Interviewer: The target is a DUF960 family protein from Eubacteriales: MINIENKFMTIGVKENISLDVQLFMWNEIEERINAGKQVDYLQVFNISIIDEVRGIVKIEHTQEVPEYKKTSIIKSKGVKSNLKVFVIFEAEYATMLLASEY

The starting binder is a nanobody, numbered sequentially: EVQLQASGGGLVQAGGSLRLSCAASGSFDFIYSMAWYRQSPGKERELVAKSNLSSKSYADSVKGRFTISNDAAKNTVDLQMNSLKPEDTAVYYCNAETVSIEGQRYPTQNVWGQGTQVTVSS

Here is the predicted structure of the unmutated complex.
């Protein structure tokens, strides 16, 4: 489990995704780690705005090996467009970045 | 700048119940976790219950008797204490870990509330 001090985000994430949504995505990974599930070095989140006025956002969390997919609906106005987000794990650090920044 | 206000302590007979409440106020971006600790005379402060975004955890000595619940909209955390025993007598403290964004990092702050006395008589 990586401490919050060793989690980072890129400028693209900082400018496009509010803290509540960022923490939700980190937490989805942490839940799996705490449950003893295998977490691949690359975690993928697809963020879709369902209802901009009411702040309804869909977040699809996937990893490739082993295959995993979970879709969540959250309430937040902290995302202005549909985005694909990566979390990349290194030895002691993990970084959240936009797929467009990869 | 973050302040925690604890309430709900008191004197109760063994087998009784109490509900503690902790409210966070002040300037912060996000509360990452809220927790209750307790300290008996001559002992170190110990974790009783903790709630974060994904999970709740309890000390073994209180499992099944205590329930932590939180209200993110109100920034409060409650501890429902049932089937109280004399061994639960302690000063109870609430704790919050807040998080913000600075640069490309997530700085945190740990904040403690004032203790509230819980006394369980036999």
């Amino acid at each position: 489990m990586i401490n919050i001090e060793n989690k980072f985000m890129t400028i693209g994430v900082k400018e496009n995704i509010s803290l509540d949504v960022q923490l939700f995505m980190w937490n989805e990974i942490e839940e799996r780690i705490n449950a003893g599930k295998q977490v691949d070095y690359l975690q993928v989140f697809n963020i879709s705005i369902i209802d901009e006025v009411r702040g309804i956002v869909k977040i699809e969390h996937t990893q490739e090996v082993p295959e995993y997919k979970k879709t969540s609906i959250i309430k937040s106005k902290g995302v202005k467009s549909n985005l694909k987000v990566f979390v990349i794990f290194e030895a002691e650090y993990a970084t959240m970045l936009l797929a467009s920044e990869y | 700048e973050v302040q925690l206000q604890a309430s709900g302590g008191g004197l109760v007979q063994a087998g009784g119940s109490l509900r503690l409440s902790c409210a966070a106020s002040g300037s912060f971006d996000f509360i990452y976790s809220m927790a209750w600790y307790r300290q008996s005379p001559g002992k170190e402060r110990e974790l009783v219950a903790k709630s974060n975004l994904s999970s709740k955890s309890y000390a073994d000595s209180v499992k099944g008797r205590f329930t932590i619940s939180n209200d993110a909209a109100k920034n409060t955390v409650d501890l429902q204490m049932n089937s109280l025993k004399p061994e639960d007598t302690a000063v109870y403290y609430c704790n919050a870990e807040t998080v913000s964004i600075e640069g490309q990092r997530y700085p945190t702050q740990n904040v403690w509330g004032q203790g509230t006395q819980v006394t369980v008589s036999s």

Designer: All structures and binding outcomes here are computed predictions, not measurements.

Interviewer: Binder Ser54 hydrogen-bonds to target Asn27, Gly103's backbone to target Lys14, and Tyr106 to target Gln22 and Trp26 amid broad packing. Would serine 54 to valine, glycine 103 to isoleucine and tyrosine 106 to valine improve our baseline?

Designer: No, a large predicted setback. The mutant has no reliable pose, so contacts cannot assign blame.

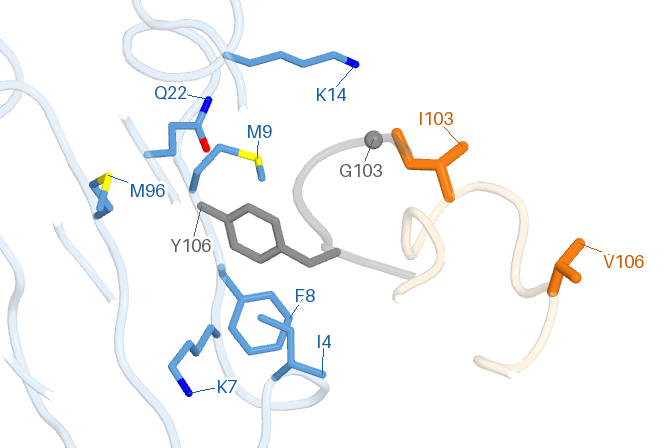
Tyrosine 106 to valine and glycine 103 to isoleucine, overlaid on the earlier pose near target Met9, Lys14 and Gln22, with old side chains gray, new ones orange and target residues blue. Each close-up shows one of several predicted models, with close polar atoms joined by dashes; the text goes by what most predictions agree on, which may be fewer bonds.

Interviewer: Binder Phe30 touches target Leu19, Asp20 and Leu23, Leu53 touches target Leu23 and Asn27, and Ser100 has no steady partner. Do phenylalanine 30 to methionine, leucine 53 to isoleucine and serine 100 to threonine improve binding?

Designer: Yes, predicted binding improves, and this becomes the baseline. Met30 keeps the same partners, Ile53 meets target Leu23 and Phe24, and Thr100 stays free. The greasy helix face may be better matched, though no edit is isolated.

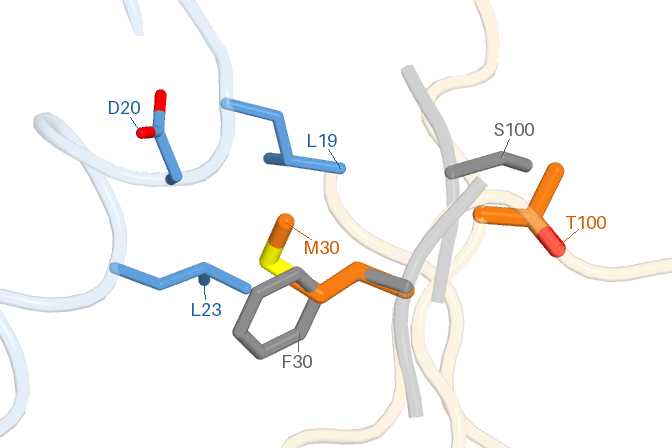
Phenylalanine 30 to methionine and serine 100 to threonine, with target Leu19, Asp20 and Leu23.

Interviewer: Binder Tyr106 spans the target's Lys7 to Met9 strand and the helix bearing Gln22 and Trp26. Is tyrosine 106 to glutamine better or worse?

Designer: Far worse, as modelled. Glutamine keeps both hydrogen bonds and adds a backbone bond to target Lys7, but loses the packing, suggesting the ring matters.

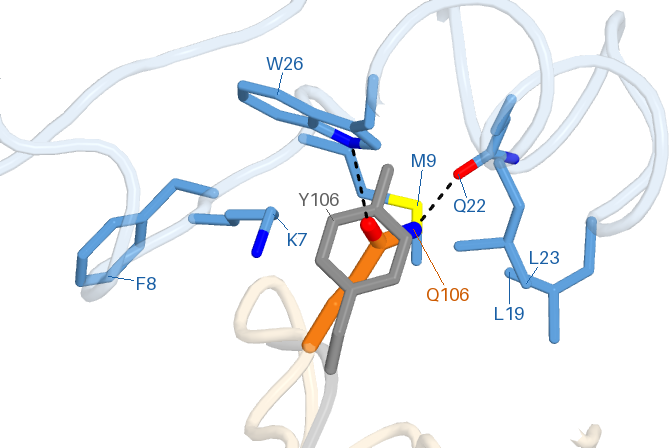
Tyrosine 106 to glutamine, with target Lys7, Gln22 and Trp26.

Interviewer: Binder Tyr32 rests on target Leu23 and hydrogen-bonds to Asn27 and Glu30. Does tyrosine 32 to asparagine help or hurt?

Designer: It helps in the prediction and is kept. Asn32 still reaches target Leu23 and bonds to Asn27, losing Glu30. A smaller polar group may fit more comfortably.

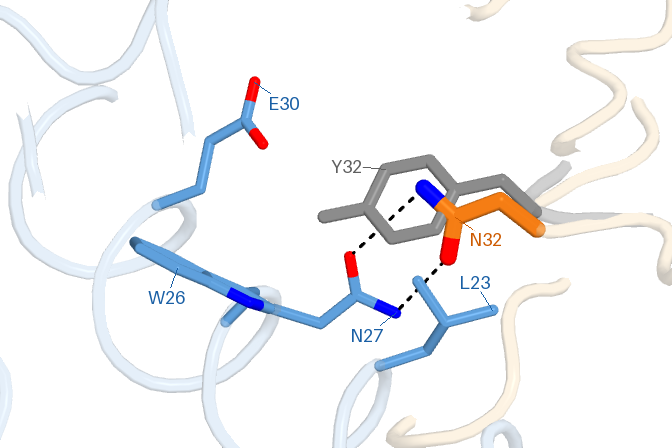
Tyrosine 32 to asparagine, with target Leu23, Asn27 and Glu30.

Interviewer: Binder Asp29 only grazes target Leu19. What happens with aspartate 29 to phenylalanine?

Designer: Predicted binding weakens greatly. The ring finds no steady partner, and binder Asn32 loses its bond to target Asn27. Despite new contacts elsewhere, the edit may unsettle this loop.

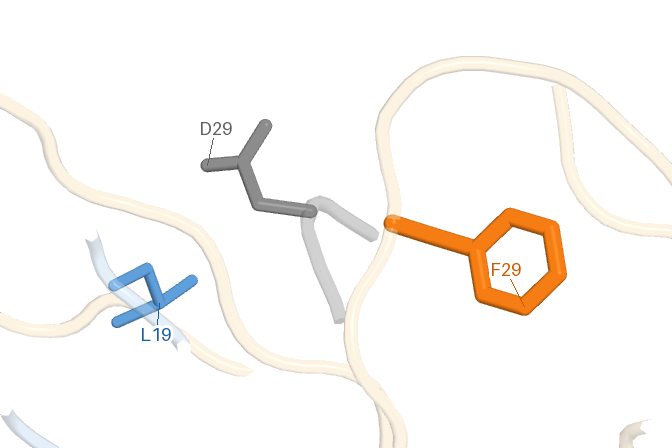
Aspartate 29 to phenylalanine, with target Leu19.

Interviewer: Binder Ser57 makes no lasting contact. Is serine 57 to threonine worth making for tighter binding?

Designer: Probably not; predicted binding looks unchanged, so serine stays. Threonine also sits clear of the target, which likely explains it.

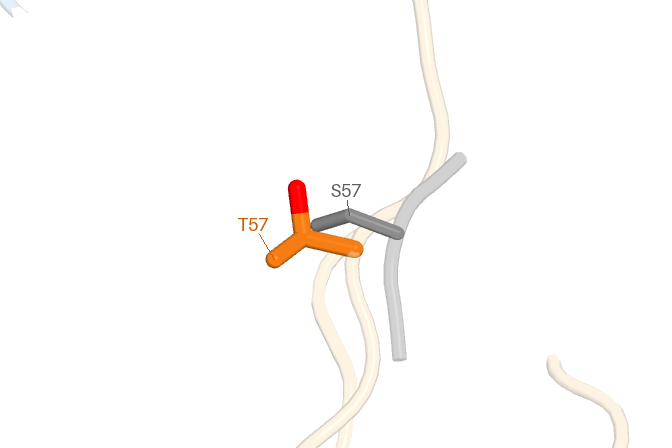
Serine 57 to threonine, with no target residue close enough to draw.

Interviewer: Binder Ile101 lies against target Met9 and Leu19. Would isoleucine 101 to leucine be an upgrade?

Designer: No, it is modelled as a lateral change and dropped. Leucine holds only target Leu19, while binder Tyr106 gains target Leu23, perhaps compensating.

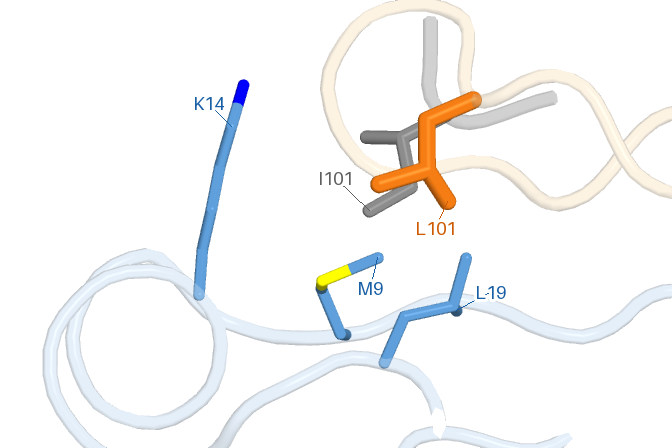
Isoleucine 101 to leucine, with target Met9, Lys14 and Leu19.

Interviewer: Binder Ser54 now touches target Phe24 and bonds to Glu28. Does serine 54 to glycine improve binding, paired with isoleucine 101 to valine at that Met9 and Leu19 patch?

Designer: Yes, computed binding improves, and both carry forward. Val101 keeps both partners, Gly54 just brushes target Phe24, and binder Ile53 gains a backbone bond to target Asn27. Glycine's flexibility may allow that, but either edit could be responsible.

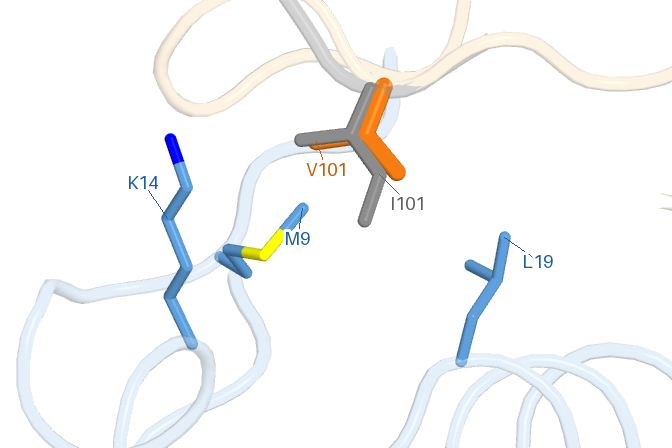
Isoleucine 101 to valine, with target Met9, Lys14 and Leu19.

Interviewer: Binder Gln104 touches target Met9 and Ile11, bonding to Met9's backbone through both backbone and side chain. Is glutamine 104 to leucine better or worse?

Designer: Neither, by prediction, so glutamine stays. Leucine keeps the backbone pairing and packing, and new contact with target Lys14 may offset the lost bond.

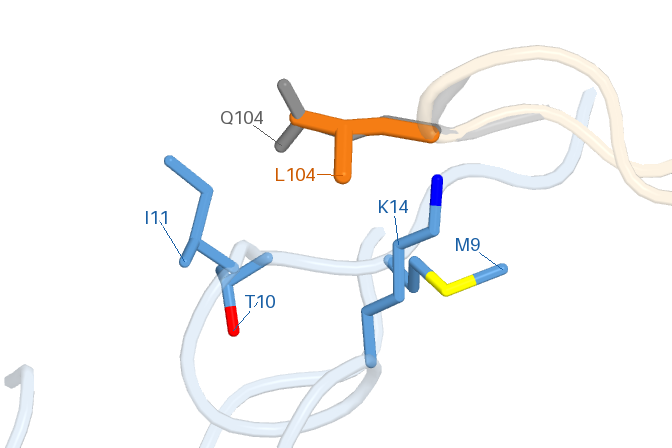
Glutamine 104 to leucine, with target Met9, Ile11 and Lys14.

Interviewer: Binder Asn32 touches target Leu23 and bonds to Asn27. Does asparagine 32 to tyrosine help or hurt this baseline?

Designer: It hurts predicted binding. Tyrosine regains target Glu30, but binder Ile53 loses its backbone bond to target Asn27, possibly through crowding.

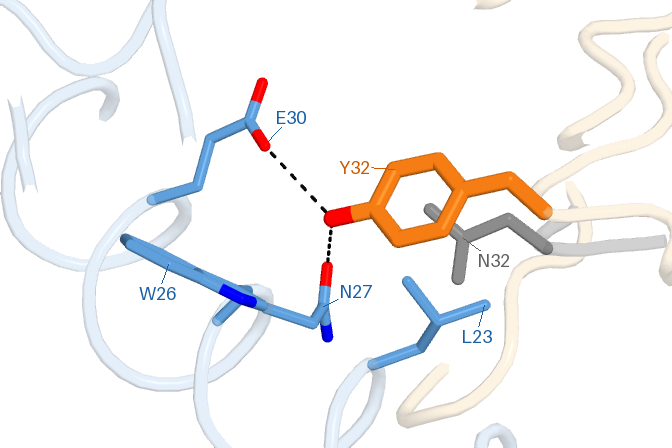
Asparagine 32 to tyrosine, with target Leu23, Asn27 and Glu30.

Interviewer: Binder Asn52 bonds to target Glu31, and Arg105 leans on target Phe8. Suppose we introduce asparagine 52 to threonine and arginine 105 to histidine?

Designer: Little change is expected, and the baseline stands. Thr52 touches target Asn27 instead, while His105 still covers target Phe8, apparently an adequate substitute.

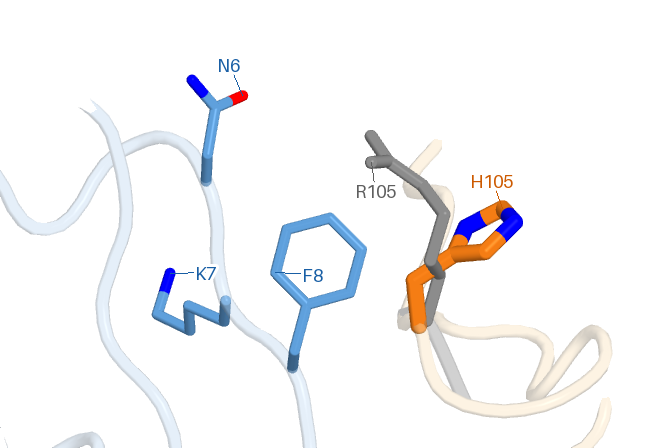
Arginine 105 to histidine, with target Asn6, Lys7 and Phe8.

Interviewer: Binder Asn32 bonds to target Asn27, Gly103 to target Lys14, and Tyr106 to target Gln22 and Trp26. Are asparagine 32 to proline, glycine 103 to phenylalanine and tyrosine 106 to leucine worth making together?

Designer: No, predicted binding is far worse. Phe103 keeps its backbone bond, but Pro32 and Leu106 cannot form side-chain hydrogen bonds, and leucine's packing shrinks to target Met9. These losses plausibly add up.

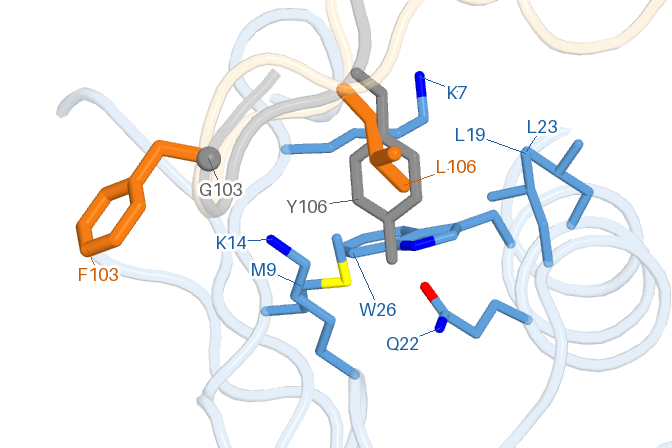
Tyrosine 106 to leucine and glycine 103 to phenylalanine, with target Met9, Lys14 and Trp26.

Interviewer: Binder Ile53 contacts target Leu23, Phe24 and Asn27, and Gly103 bonds to target Lys14. Would isoleucine 53 to leucine with glycine 103 to isoleucine improve on the baseline?

Designer: No, a large computed setback. Leu53 retains only target Leu23, and Ile103 loses its bond. Either loop could be the cause.

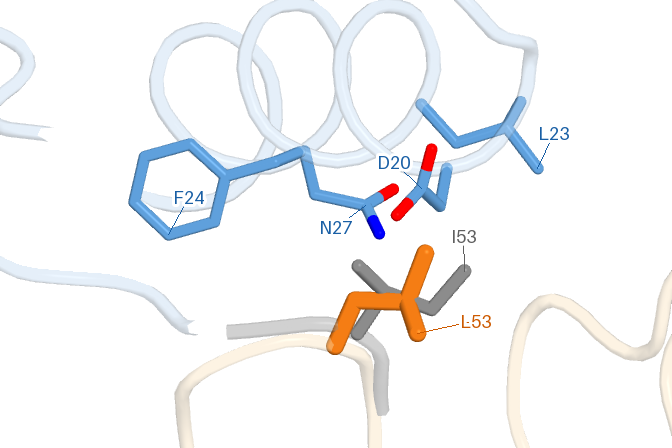
Isoleucine 53 to leucine, with target Leu23, Phe24 and Asn27.

Interviewer: Starting from those same Ile53 contacts, does isoleucine 53 to aspartate alone improve binding?

Designer: No, modelled binding declines sharply. Asp53 touches only target Phe24. A charge probably suits this hydrophobic patch poorly, since it must shed water to sit there.

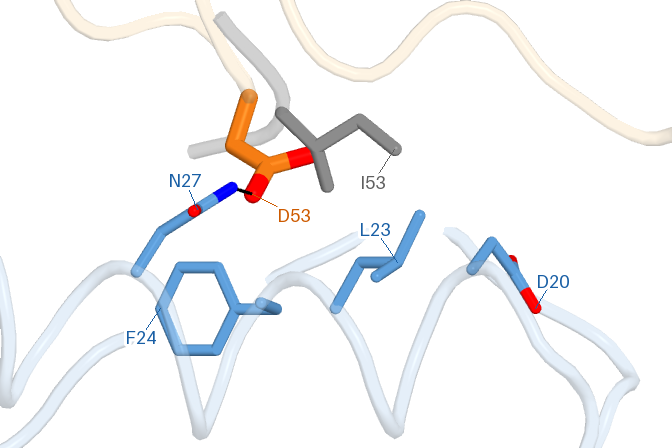
Isoleucine 53 to aspartate, with target Leu23, Phe24 and Asn27.

Interviewer: Binder Ile53 covers that patch, Gly103 holds target Lys14, and Tyr106 bridges strand and helix. Is a mutant with isoleucine 53 to valine, glycine 103 to asparagine and tyrosine 106 to phenylalanine better or worse?

Designer: Far worse in the prediction. Its placement is too uncertain for contacts to explain why.

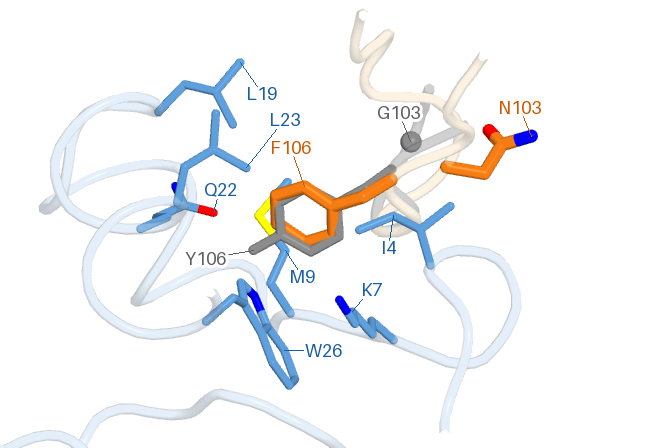
Tyrosine 106 to phenylalanine and glycine 103 to asparagine, with target Met9, Gln22 and Trp26.

Interviewer: Binder Ser55 bonds to target Glu31, with Ile53 and Tyr106 placed as before. Do isoleucine 53 to glutamine, serine 55 to glycine and tyrosine 106 to phenylalanine help or hurt?

Designer: They hurt predicted binding badly. Gln53 keeps only target Phe24, and Gly55 loses contact. Phe106 still packs but lacks the hydroxyl for bonding to target Gln22 and Trp26. Each may contribute.

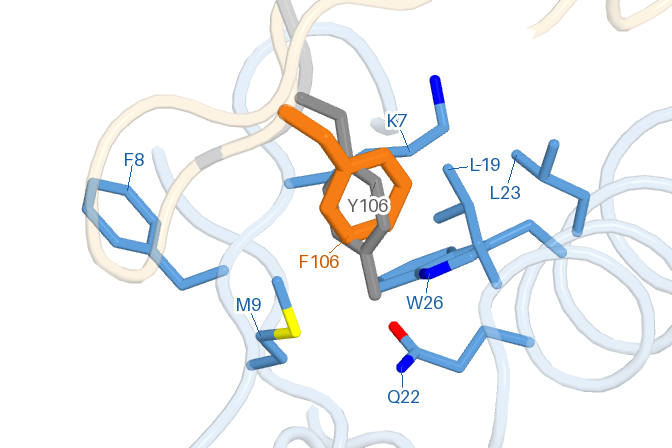
Tyrosine 106 to phenylalanine, with target Met9, Gln22 and Trp26.

Interviewer: Binder Asp29 skims target Leu19, while Tyr106 holds strand and helix. What would aspartate 29 to glutamine and tyrosine 106 to glutamate do?

Designer: Binding is expected to weaken greatly, and no dependable pose emerges. Trading the ring for a charge is a plausible but unproven cause.

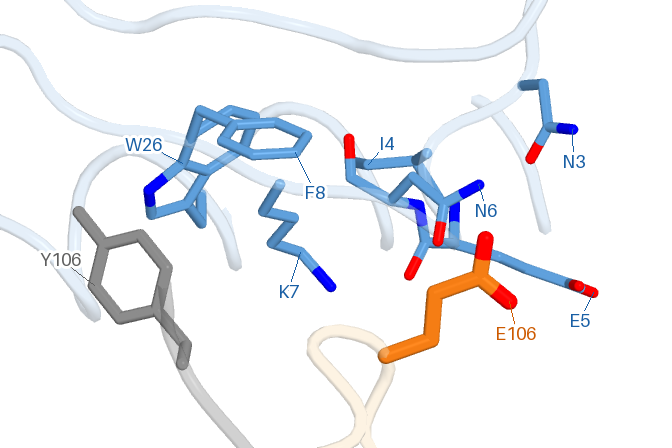
Tyrosine 106 to glutamate, overlaid on the earlier pose, with target Lys7, Phe8 and Trp26.

Interviewer: Binder Asn32 meets target Leu23 and Asn27, and Arg105 covers target Phe8. Is asparagine 32 to aspartate with arginine 105 to glycine worth synthesizing?

Designer: No, it is predicted to bind far worse. Asp32 keeps its contacts but may be repelled by nearby target Glu30, and Gly105 only grazes the strand. Either could matter.

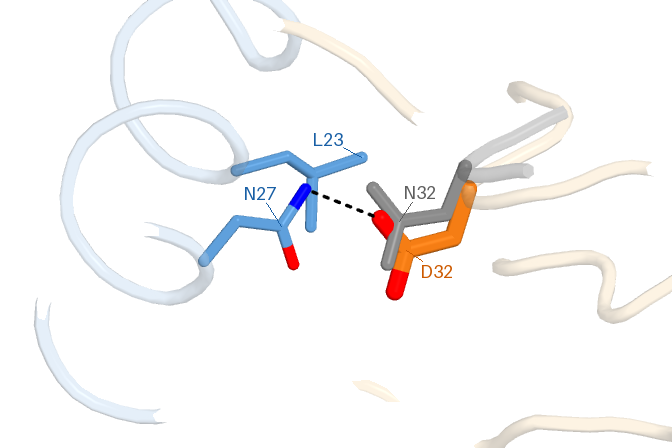
Asparagine 32 to aspartate, with target Leu23 and Asn27.

Interviewer: Which design is best overall?

Designer: The one carrying Met30, Asn32, Ile53, Gly54, Thr100 and Val101, predicted to bind far better than the start, with a confident interface: EVQLQASGGGLVQAGGSLRLSCAASGSFDMINSMAWYRQSPGKERELVAKSNIGSKSYADSVKGRFTISNDAAKNTVDLQMNSLKPEDTAVYYCNAETVTVEGQRYPTQNVWGQGTQVTVSS

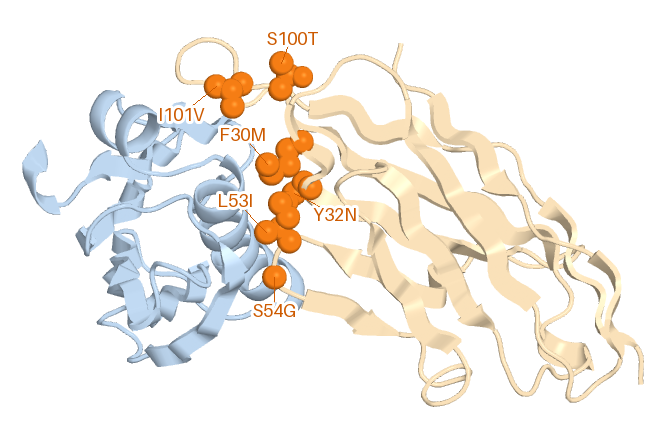
The final complex, target pale blue and binder pale orange, with side chains that differ from the start as orange spheres.

Interviewer: What does this target want from a binder?

Designer: The predictions favor tyrosine at binder position 106, packing across strand and helix while bonding to target Gln22 and Trp26. Beside it, they favor keeping the backbone bonds from binder 103 and 104 to target Lys14 and Met9, an aliphatic residue at 101, and a side chain at 105 that covers target Phe8.

Around target Leu23, they favor hydrophobic binder residues such as Met30 and Ile53, with small, neutral Asn32 bonding to target Asn27. They argue against replacing binder Tyr106, or placing aspartate at 53, phenylalanine at 29 or tyrosine at 32. Replacing Gly103 or putting an acid at 32 also looks risky, though only combined edits suggest it.